# Side-chain replacements in a minibinder against a Salinibacter ruber DUF3368 protein

A helical tryptophan, flanked by nonpolar and charged side chains, marked the binding site on the target, a DUF3368 domain-containing protein from Salinibacter ruber.

Target sequence: MEGWDVLVSDTGPLISLESPPTGFQWIRSVLDRLIIPPTVLDEAAHPYEERQAFLEEAGLRRLIDVRRPETRSKADPGSGWHVLDEGEQEAISLARELEYPLLIEETAGRRVAKSLGCEVSGIAGLIDRARQDDFLSFAEATEMWRILLKKNRISESLYQSPVQNE

Starting minibinder: MSEREEFEELAASAMRNFRDPEAYLAAAKTPLSPEDRRRLSDALHEVLRTRTLSSFFRFLDVLFEVFPDAEARADFLSSMERLNQ

A model of the two together, with the target as the first chain:
Amino acid sequence: MEGWDVLVSDTGPLISLESPPTGFQWIRSVLDRLIIPPTVLDEAAHPYEERQAFLEEAGLRRLIDVRRPETRSKADPGSGWHVLDEGEQEAISLARELEYPLLIEETAGRRVAKSLGCEVSGIAGLIDRARQDDFLSFAEATEMWRILLKKNRISESLYQSPVQNE
Amino acid sequence: MSEREEFEELAASAMRNFRDPEAYLAAAKTPLSPEDRRRLSDALHEVLRTRTLSSFFRFLDVLFEVFPDAEARADFLSSMERLNQ
């Protein structure tokens, strides 16, 4: 995960950032810019009815860059592209076009993005990058991971053994 | 890279320097009941033995049960990280 000064993001990671007590404030110490398509902003700001109000309340005003992809990616019909929502499709297209890593959490979207050559991560990986770079202490990262696990923003199936019980 | 492989790398990074559960427990500022000390010791030893995502998250579960307030957890984890140097 080298060169993570600029990322493209889907809606899920933005919503996950509201779960930890620290909200979005720590992410400015890790990133220079978070790029999102207009559809992702609209999805995240839906409860606020105003884009600006969402950005101010989330503390993202000077971090977020809203950008429309110029070219829509097209994946093979059997790839699962068609089951992705519009925000995911636009975020993947944008990440591919700009050649920046993509924050995306849902399994189907991650699989499609990887098949199109995107570097992907979720919010748990971004927190660990911030810990490795000394922007978060181990204690701070641990608190955030545990809160995300309790709110099901990190899949609990990831920490269980893949044994025959399932 | 699969989703599981990604999270296993996260756990490996976080656990890289774990090595001495008894030193960590001896340095704990918050007193622990004998039962809570044993639970935390067992979880830390399982992390050392397996170094798996499962063992790491089970350690986090025990940590949050044994130290119910965030200051106590932060003190323990900071001491642990310092001793890992």
């Amino acid at each position: 995960m080298e060169g993570w000064d600029v990322l493209v993001s889907d809606t899920g990671p933005l919503i996950s950032l509201e779960s930890p007590p620290t909200g979005f404030q720590w992410i400015r110490s890790v990133l220079d810019r978070l790029i999102i398509p207009p559809t992702v902003l609209d999805e995240a700001a839906h409860p606020y009815e105003e884009r600006q109000a969402f950005l101010e309340e989330a503390g993202l005003r000077r971090l977020i860059d809203v950008r429309r992809p110029e070219t829509r990616s097209k994946a093979d019909p059997g790839s699962g592209w068609h089951v992705l929502d519009e925000g995911e499709q636009e975020a993947i297209s944008l990440a591919r076009e700009l050649e920046y890593p993509l924050l995306i959490e849902e399994t189907a979207g991650r699989r499609v993005a990887k098949s199109l050559g995107c570097e992907v991560s979720g919010i748990a990986g971004l927190i660990d990058r911030a810990r490795q770079d000394d922007f978060l202490s181990f204690a701070e990262a641990t608190e955030m991971w545990r809160i995300l696990l309790k709110k099901n923003r990190i899949s609990e199936s990831l920490y269980q053994s893949p044994v025959q019980n399932e | 890279m699969s989703e599981r492989e990604e999270f296993e790398e996260l756990a490996a990074s976080a656990m890289r320097n774990f090595r001495d559960p008894e030193a960590y427990l001896a340095a704990a500022k918050t007193p622990l009941s004998p039962e809570d000390r044993r639970r935390l010791s067992d979880a830390l030893h399982e992390v050392l033995r397996t170094r798996t995502l499962s063992s790491f998250f089970r350690f986090l579960d025990v940590l949050f049960e044994v130290f119910p307030d965030a200051e106590a957890r932060a003190d323990f984890l900071s001491s642990m990280e310092r001793l890992n140097q």

The 85-residue binder met the target mainly through helices 1, 4 and 5, with its Leu10, Ala14 and Phe56 resting on that tryptophan, Trp145. All replacements were in the binder, and every residue numbered above 85 belongs to the target. Each step was compared with the parent, the best design up to that point. Both the structures and the effects came from computation, not from experiment.

Step 1. The mutant carrying E3L, L53Y and A74W was classified by prediction as affinity-reducing. In the parent, Glu3 and Leu53 lay against the target's Leu158, and Ala74 grazed Ala139. The variant could not be placed reliably, so crowding by the two new aromatic rings was only a possible cause. The parent was kept.

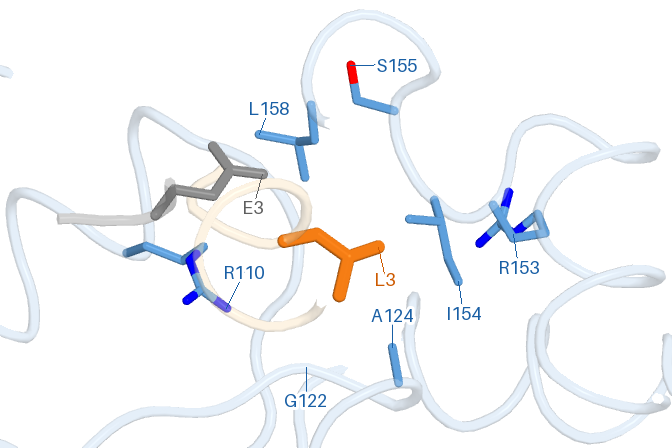
E3L, with the variant overlaid on the parent's pose near target Arg153, Ile154 and Leu158 (old side chain gray, new one orange, target residues blue). Dashes in these pictures mark polar contacts in a single prediction; the text counts only contacts that most of the models share.

Step 2. E6W with L77P seemed to diminish predicted affinity, and neither was retained. Glu6 had formed a salt bridge with Arg110 and a hydrogen bond with Ser121, while Leu77 had covered Phe138, Ala139 and Thr142. No dependable pose emerged. Tryptophan cannot supply the negative charge and proline tends to break helices, so either could have been responsible.

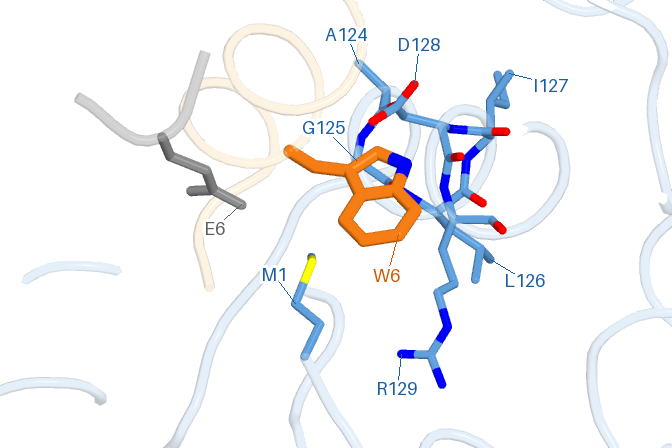
E6W, with the variant overlaid on the parent's pose near target Ala124, Gly125 and Asp128.

Step 3. Computed binding for S54M was essentially unaltered. Ser54 had only brushed Gln160 and Ser161, whereas methionine leaned on Tyr159. Among other shifts, the binder's Ser13 lost hydrogen bonds to Asp128 and, through its backbone, to Arg131, which may have cancelled any gain. The parent stayed in place.

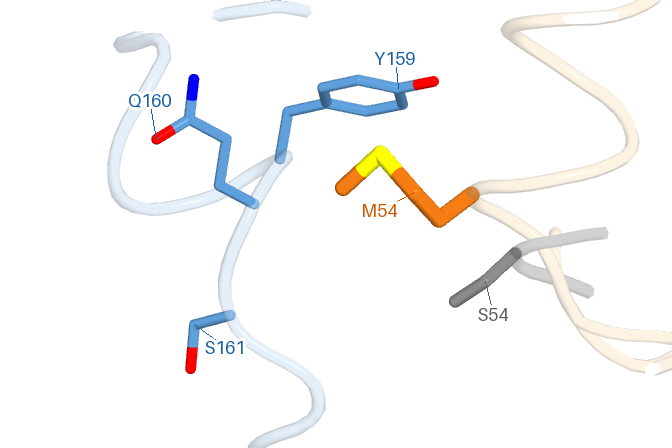
S54M beside target Tyr159, Gln160 and Ser161.

Step 4. The finding for E3H, L10A and A74G was that predicted binding improved greatly. Where Glu3 had touched Leu158, His3 lay against Glu105, Arg153 and Ile154 and hydrogen-bonded to the Arg153 backbone. Ala10 kept leucine's contacts with Ala124 and Trp145 but not Asp128, and position 74 remained marginal. Removing an acid near Glu105, or letting helix 1 settle over a smaller side chain, may have helped, although neither was tested alone. This variant became the parent.

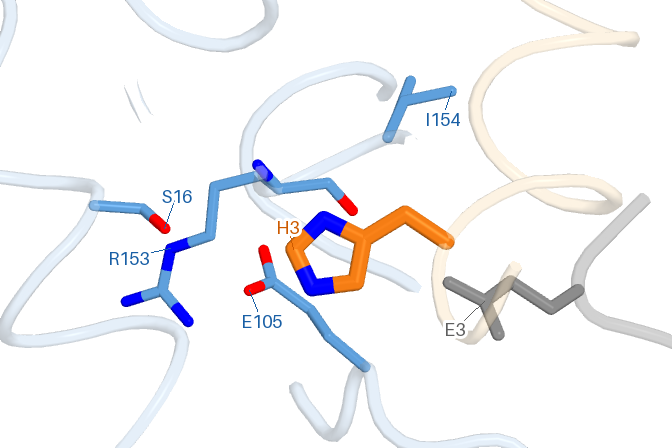
E3H, with the earlier binder overlaid on the variant's pose near target Glu105, Arg153 and Ile154.

Step 5. The A14Q, R16E and T30S mutant was classed as affinity-enhancing in the model. Gln14 preserved alanine's contact with Trp145 and also reached Asp128, while the binder's Met80 came to rest on Phe138. Positions 16 and 30 had no lasting contact before or after. The longer reach of glutamine was a plausible but unproven explanation, and all three replacements were carried forward.

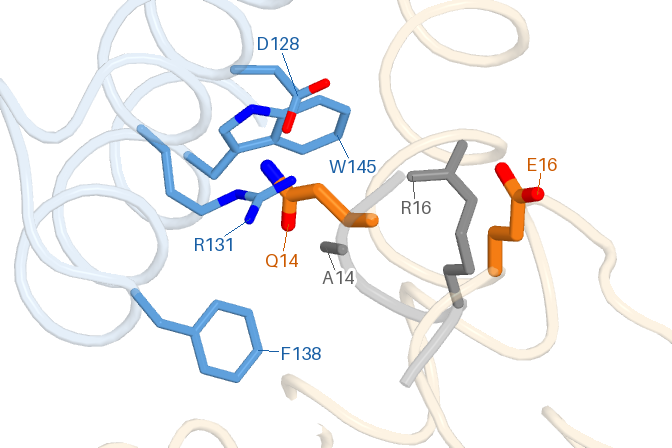
A14Q and R16E, shown with target Asp128, Arg131, Phe138 and Trp145.

Step 6. M1N, H3K and F57S together appeared to diminish modelled affinity sharply. In this parent, His3 touched Glu105 and hydrogen-bonded to Asn152, but lysine hardly engaged either. Ser57 exchanged the ring's packing on Leu149 and Arg153 for a hydrogen bond to Arg153, probably a poor substitute for buried nonpolar surface. Position 1 stayed peripheral. The set was dropped.

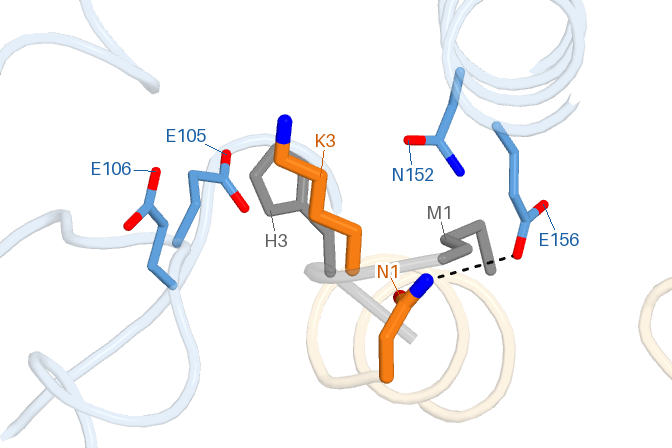
H3K and M1N near target Glu105, Glu106 and Asn152.

Step 7. For H3P, E6A and G74Q, the computation gave much weaker binding, and the parent stood. The variant had no trustworthy pose. Glu6 had hydrogen-bonded to the target backbone at Gly122, Ala124 and Gly125, which an alanine side chain cannot do. Proline also removed the His3 ring, so the start of helix 1 may have lost its hold.

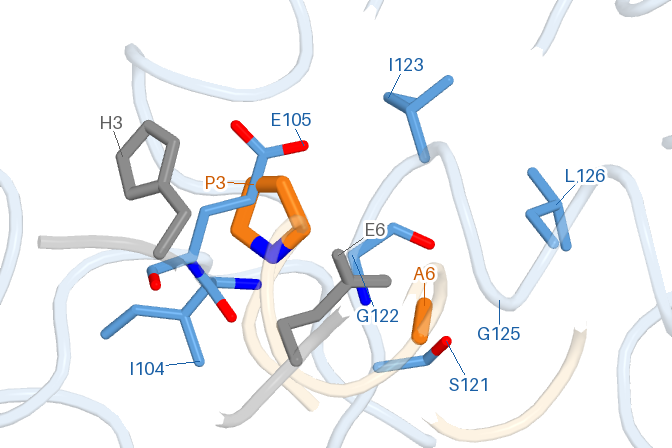
E6A and H3P, with the variant overlaid on the parent's pose near target Glu105, Gly122 and Gly125.

Step 8. With R73K and L77H, predicted binding deteriorated severely, and both were discarded. Arg73 had paired with Glu143, and Leu77 had occupied the patch around Phe138. Lysine preserved the charge, whereas histidine put a polar ring on a largely nonpolar surface. That made L77H the likelier cause, but there was no reliable complex to check it against.

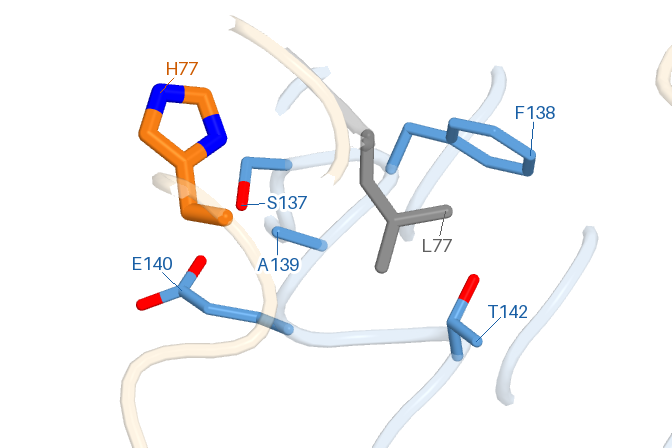
L77H, with the variant overlaid on the parent's pose near target Phe138, Ala139 and Thr142.

Step 9. The F18Q, D61R and R73L mutant was predicted to be strongly affinity-reducing and was not kept. Phe18 had rested on Phe138, Asp61 had formed salt bridges with Arg146 and Arg153, and Arg73 had formed one with Glu143. The variant found no convincing placement, perhaps because it gave up these pairings and pointed a positive charge at the target's arginines.

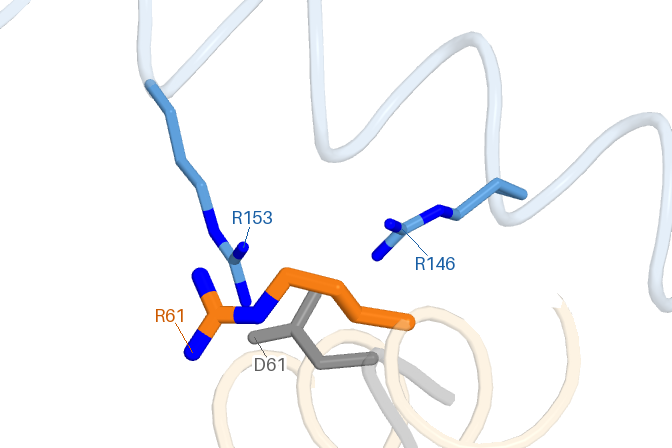
D61R, with the variant overlaid on the parent's pose near target Arg146 and Arg153.

Step 10. F7L with N17V seemed to enhance predicted affinity. Leu7 stayed on Ala124 and Trp145 and traded Leu148, Leu149 and Asn152 for Ile154. Asn17 had scarcely reached Arg131, whereas valine joined the nonpolar cluster on Phe138. The binder also shifted, gaining a Glu6 salt bridge with Arg110 and hydrogen bonds from its Met1 backbone to Arg110 and Lys114. The benefit may have come from this reseating as much as from either side chain. Both replacements entered the parent.

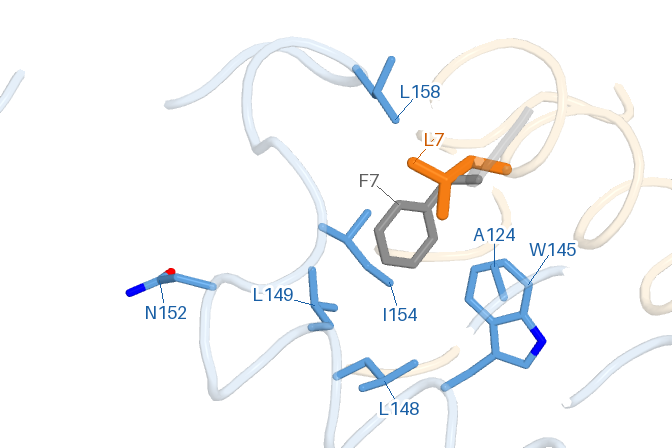
F7L among target Ala124, Trp145, Leu149 and Ile154.

Step 11. Computed binding for F56I with E81H was far weaker, so the parent was unchanged. Phe56 had lain against Trp145, and Glu81 against Phe138. A shorter, branched isoleucine may cover the tryptophan less well, although without a credible pose the contacts could not settle the cause.

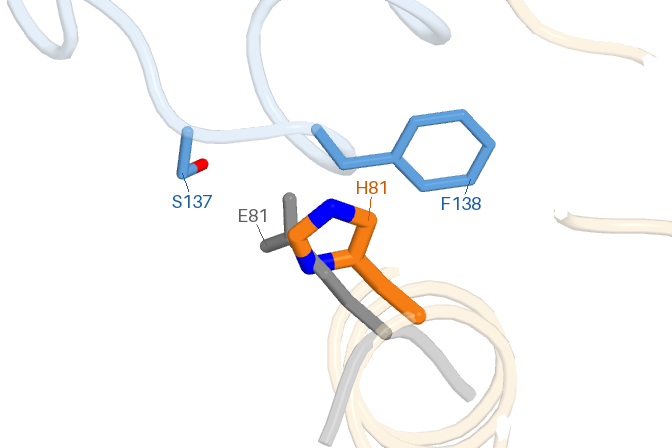
E81H beside target Ser137 and Phe138.

Step 12. The result for F56P, F57L and E81M was a steep decline in predicted binding, and none was adopted. Both phenylalanines had contacted Trp145, with Phe57 extending to Leu149, Ile154 and Tyr159, and Glu81 had touched Phe138. The variant's position was uncertain. Losing both rings while placing proline in helix 4 probably disrupted the nonpolar center of the interface.

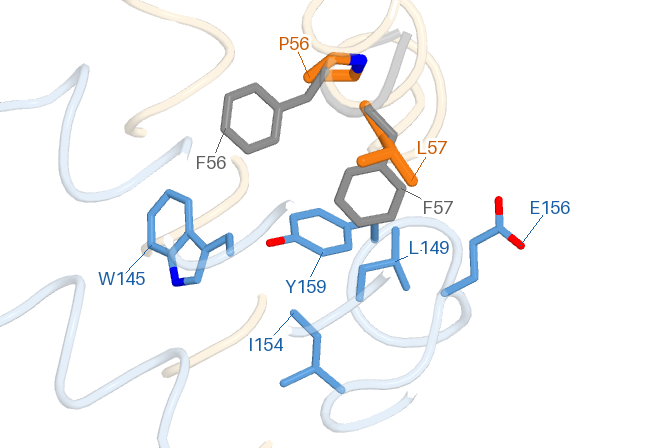
F57L and F56P near target Trp145, Leu149, Ile154 and Tyr159.

Step 13. The S79A mutant was computed to be affinity-enhancing and became the parent. Neither serine nor alanine made persistent contact with the target, so the contacts did not explain the gain. Alanine favors helices and may have steadied helix 5.

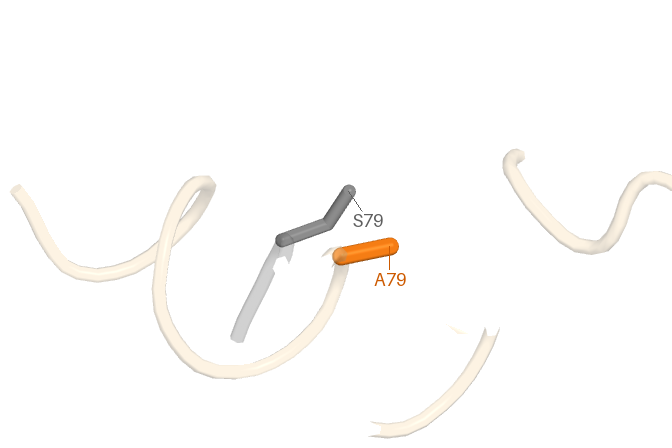
S79A, with no target residue close enough to be drawn.

Step 14. L7D, Q14F and F57E appeared to reduce predicted affinity greatly and were rejected. Asp7 left Ala124 and Trp145 for a hydrogen bond with Asn152, and Glu57 kept only Leu149 from the ring's former partners. Phe14 packed broadly, including on Trp145, but lacked glutamine's hydrogen bonds to Arg131, Thr142 and the Phe138 backbone. Acids at two nonpolar positions were a likely liability, though not an isolated one.

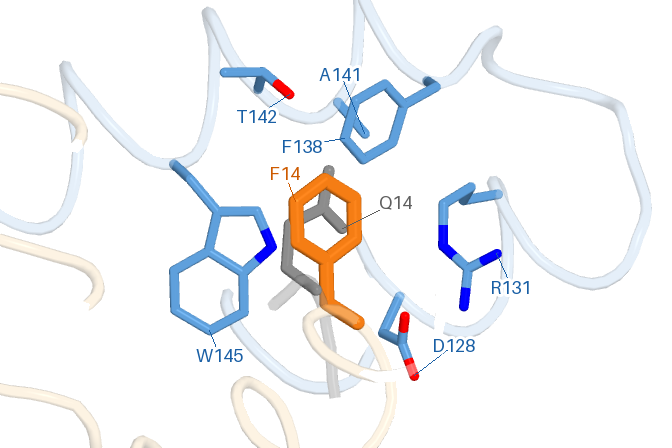
Q14F among target Asp128, Arg131, Phe138, Thr142 and Trp145.

Step 15. Weaker binding was computed for H3Y, S13E and E81V, and the parent was retained. Tyr3 added hydrogen bonds to Glu105 and the backbone of Ile123 and Ala124, and Val81 remained on Phe138. Glu13, however, lost serine's side-chain hydrogen bonds to Asp128, Arg131 and Gln132 and set an acid against Asp128. That cost may have outweighed anything tyrosine contributed.

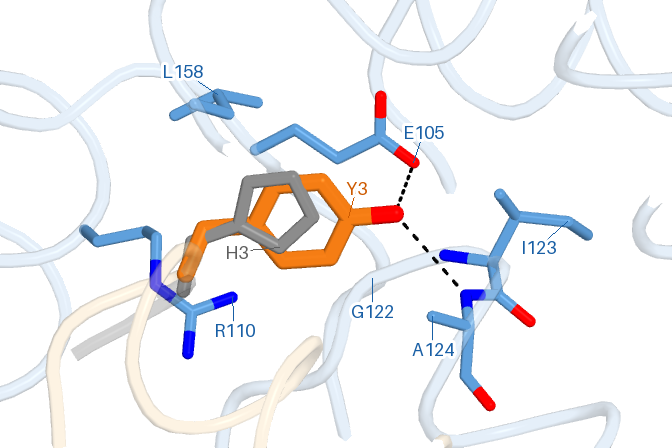
H3Y near target Glu105, Arg110, Ile123 and Ala124.

Step 16. For Q14F, M80H and E81G, modelled binding deteriorated sharply, and the set was left behind. Phe14 again exchanged hydrogen bonds for packing. His80 stayed on Phe138, but Gly81 lost contact with it and may have loosened helix 5. As in step 14, the binder's Glu6 came away from Gly125, suggesting that bulk at position 14 disturbed helix 1, although Q14F was never tested alone.

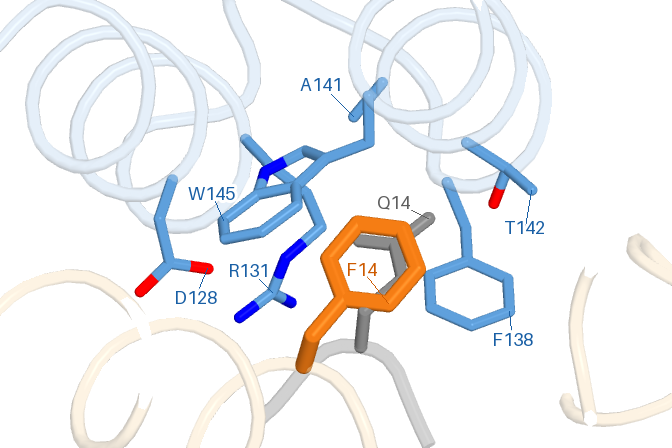
Q14F among target Arg131, Phe138, Ala141, Thr142 and Trp145.

The best design overall came from step 13 and carried E3H, F7L, L10A, A14Q, R16E, N17V, T30S, A74G and S79A. Its interface was modelled with confidence, and its predicted binding was far better than that of the starting design.

Final sequence: MSHREELEEAAASQMEVFRDPEAYLAAAKSPLSPEDRRRLSDALHEVLRTRTLSSFFRFLDVLFEVFPDAEARGDFLSAMERLNQ

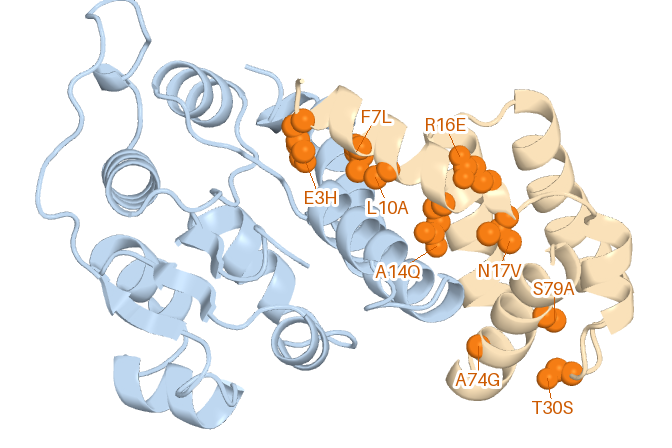
The final complex, with the target pale blue, the binder pale orange and side chains that differ from the start as orange spheres.

The predictions favored nonpolar cover over two aromatic residues of the target. Trp145 was enclosed by the binder's Leu7, Phe56, Phe57 and Leu60, together with small alanines at 10 and 11, and Phe138 by Val17, Phe18, Leu77 and Met80. Around these patches, the favored design offered matched polar groups: histidine at 3 near Glu105, an acid at 6 for Arg110 and the nearby backbone, neutral hydrogen-bonding side chains at 13 and 14 around Arg131, an acid at 61 for Arg153, and arginine at 73 for Glu143. Most replacements came in groups, so single-position preferences remained inferences. With that caveat, the predictions argued against prolines in the contacting helices, polar or charged side chains on the nonpolar patches, loss of the rings at 56 and 57, broken salt bridges, and trading the hydrogen bonds at 13 and 14 for bulk.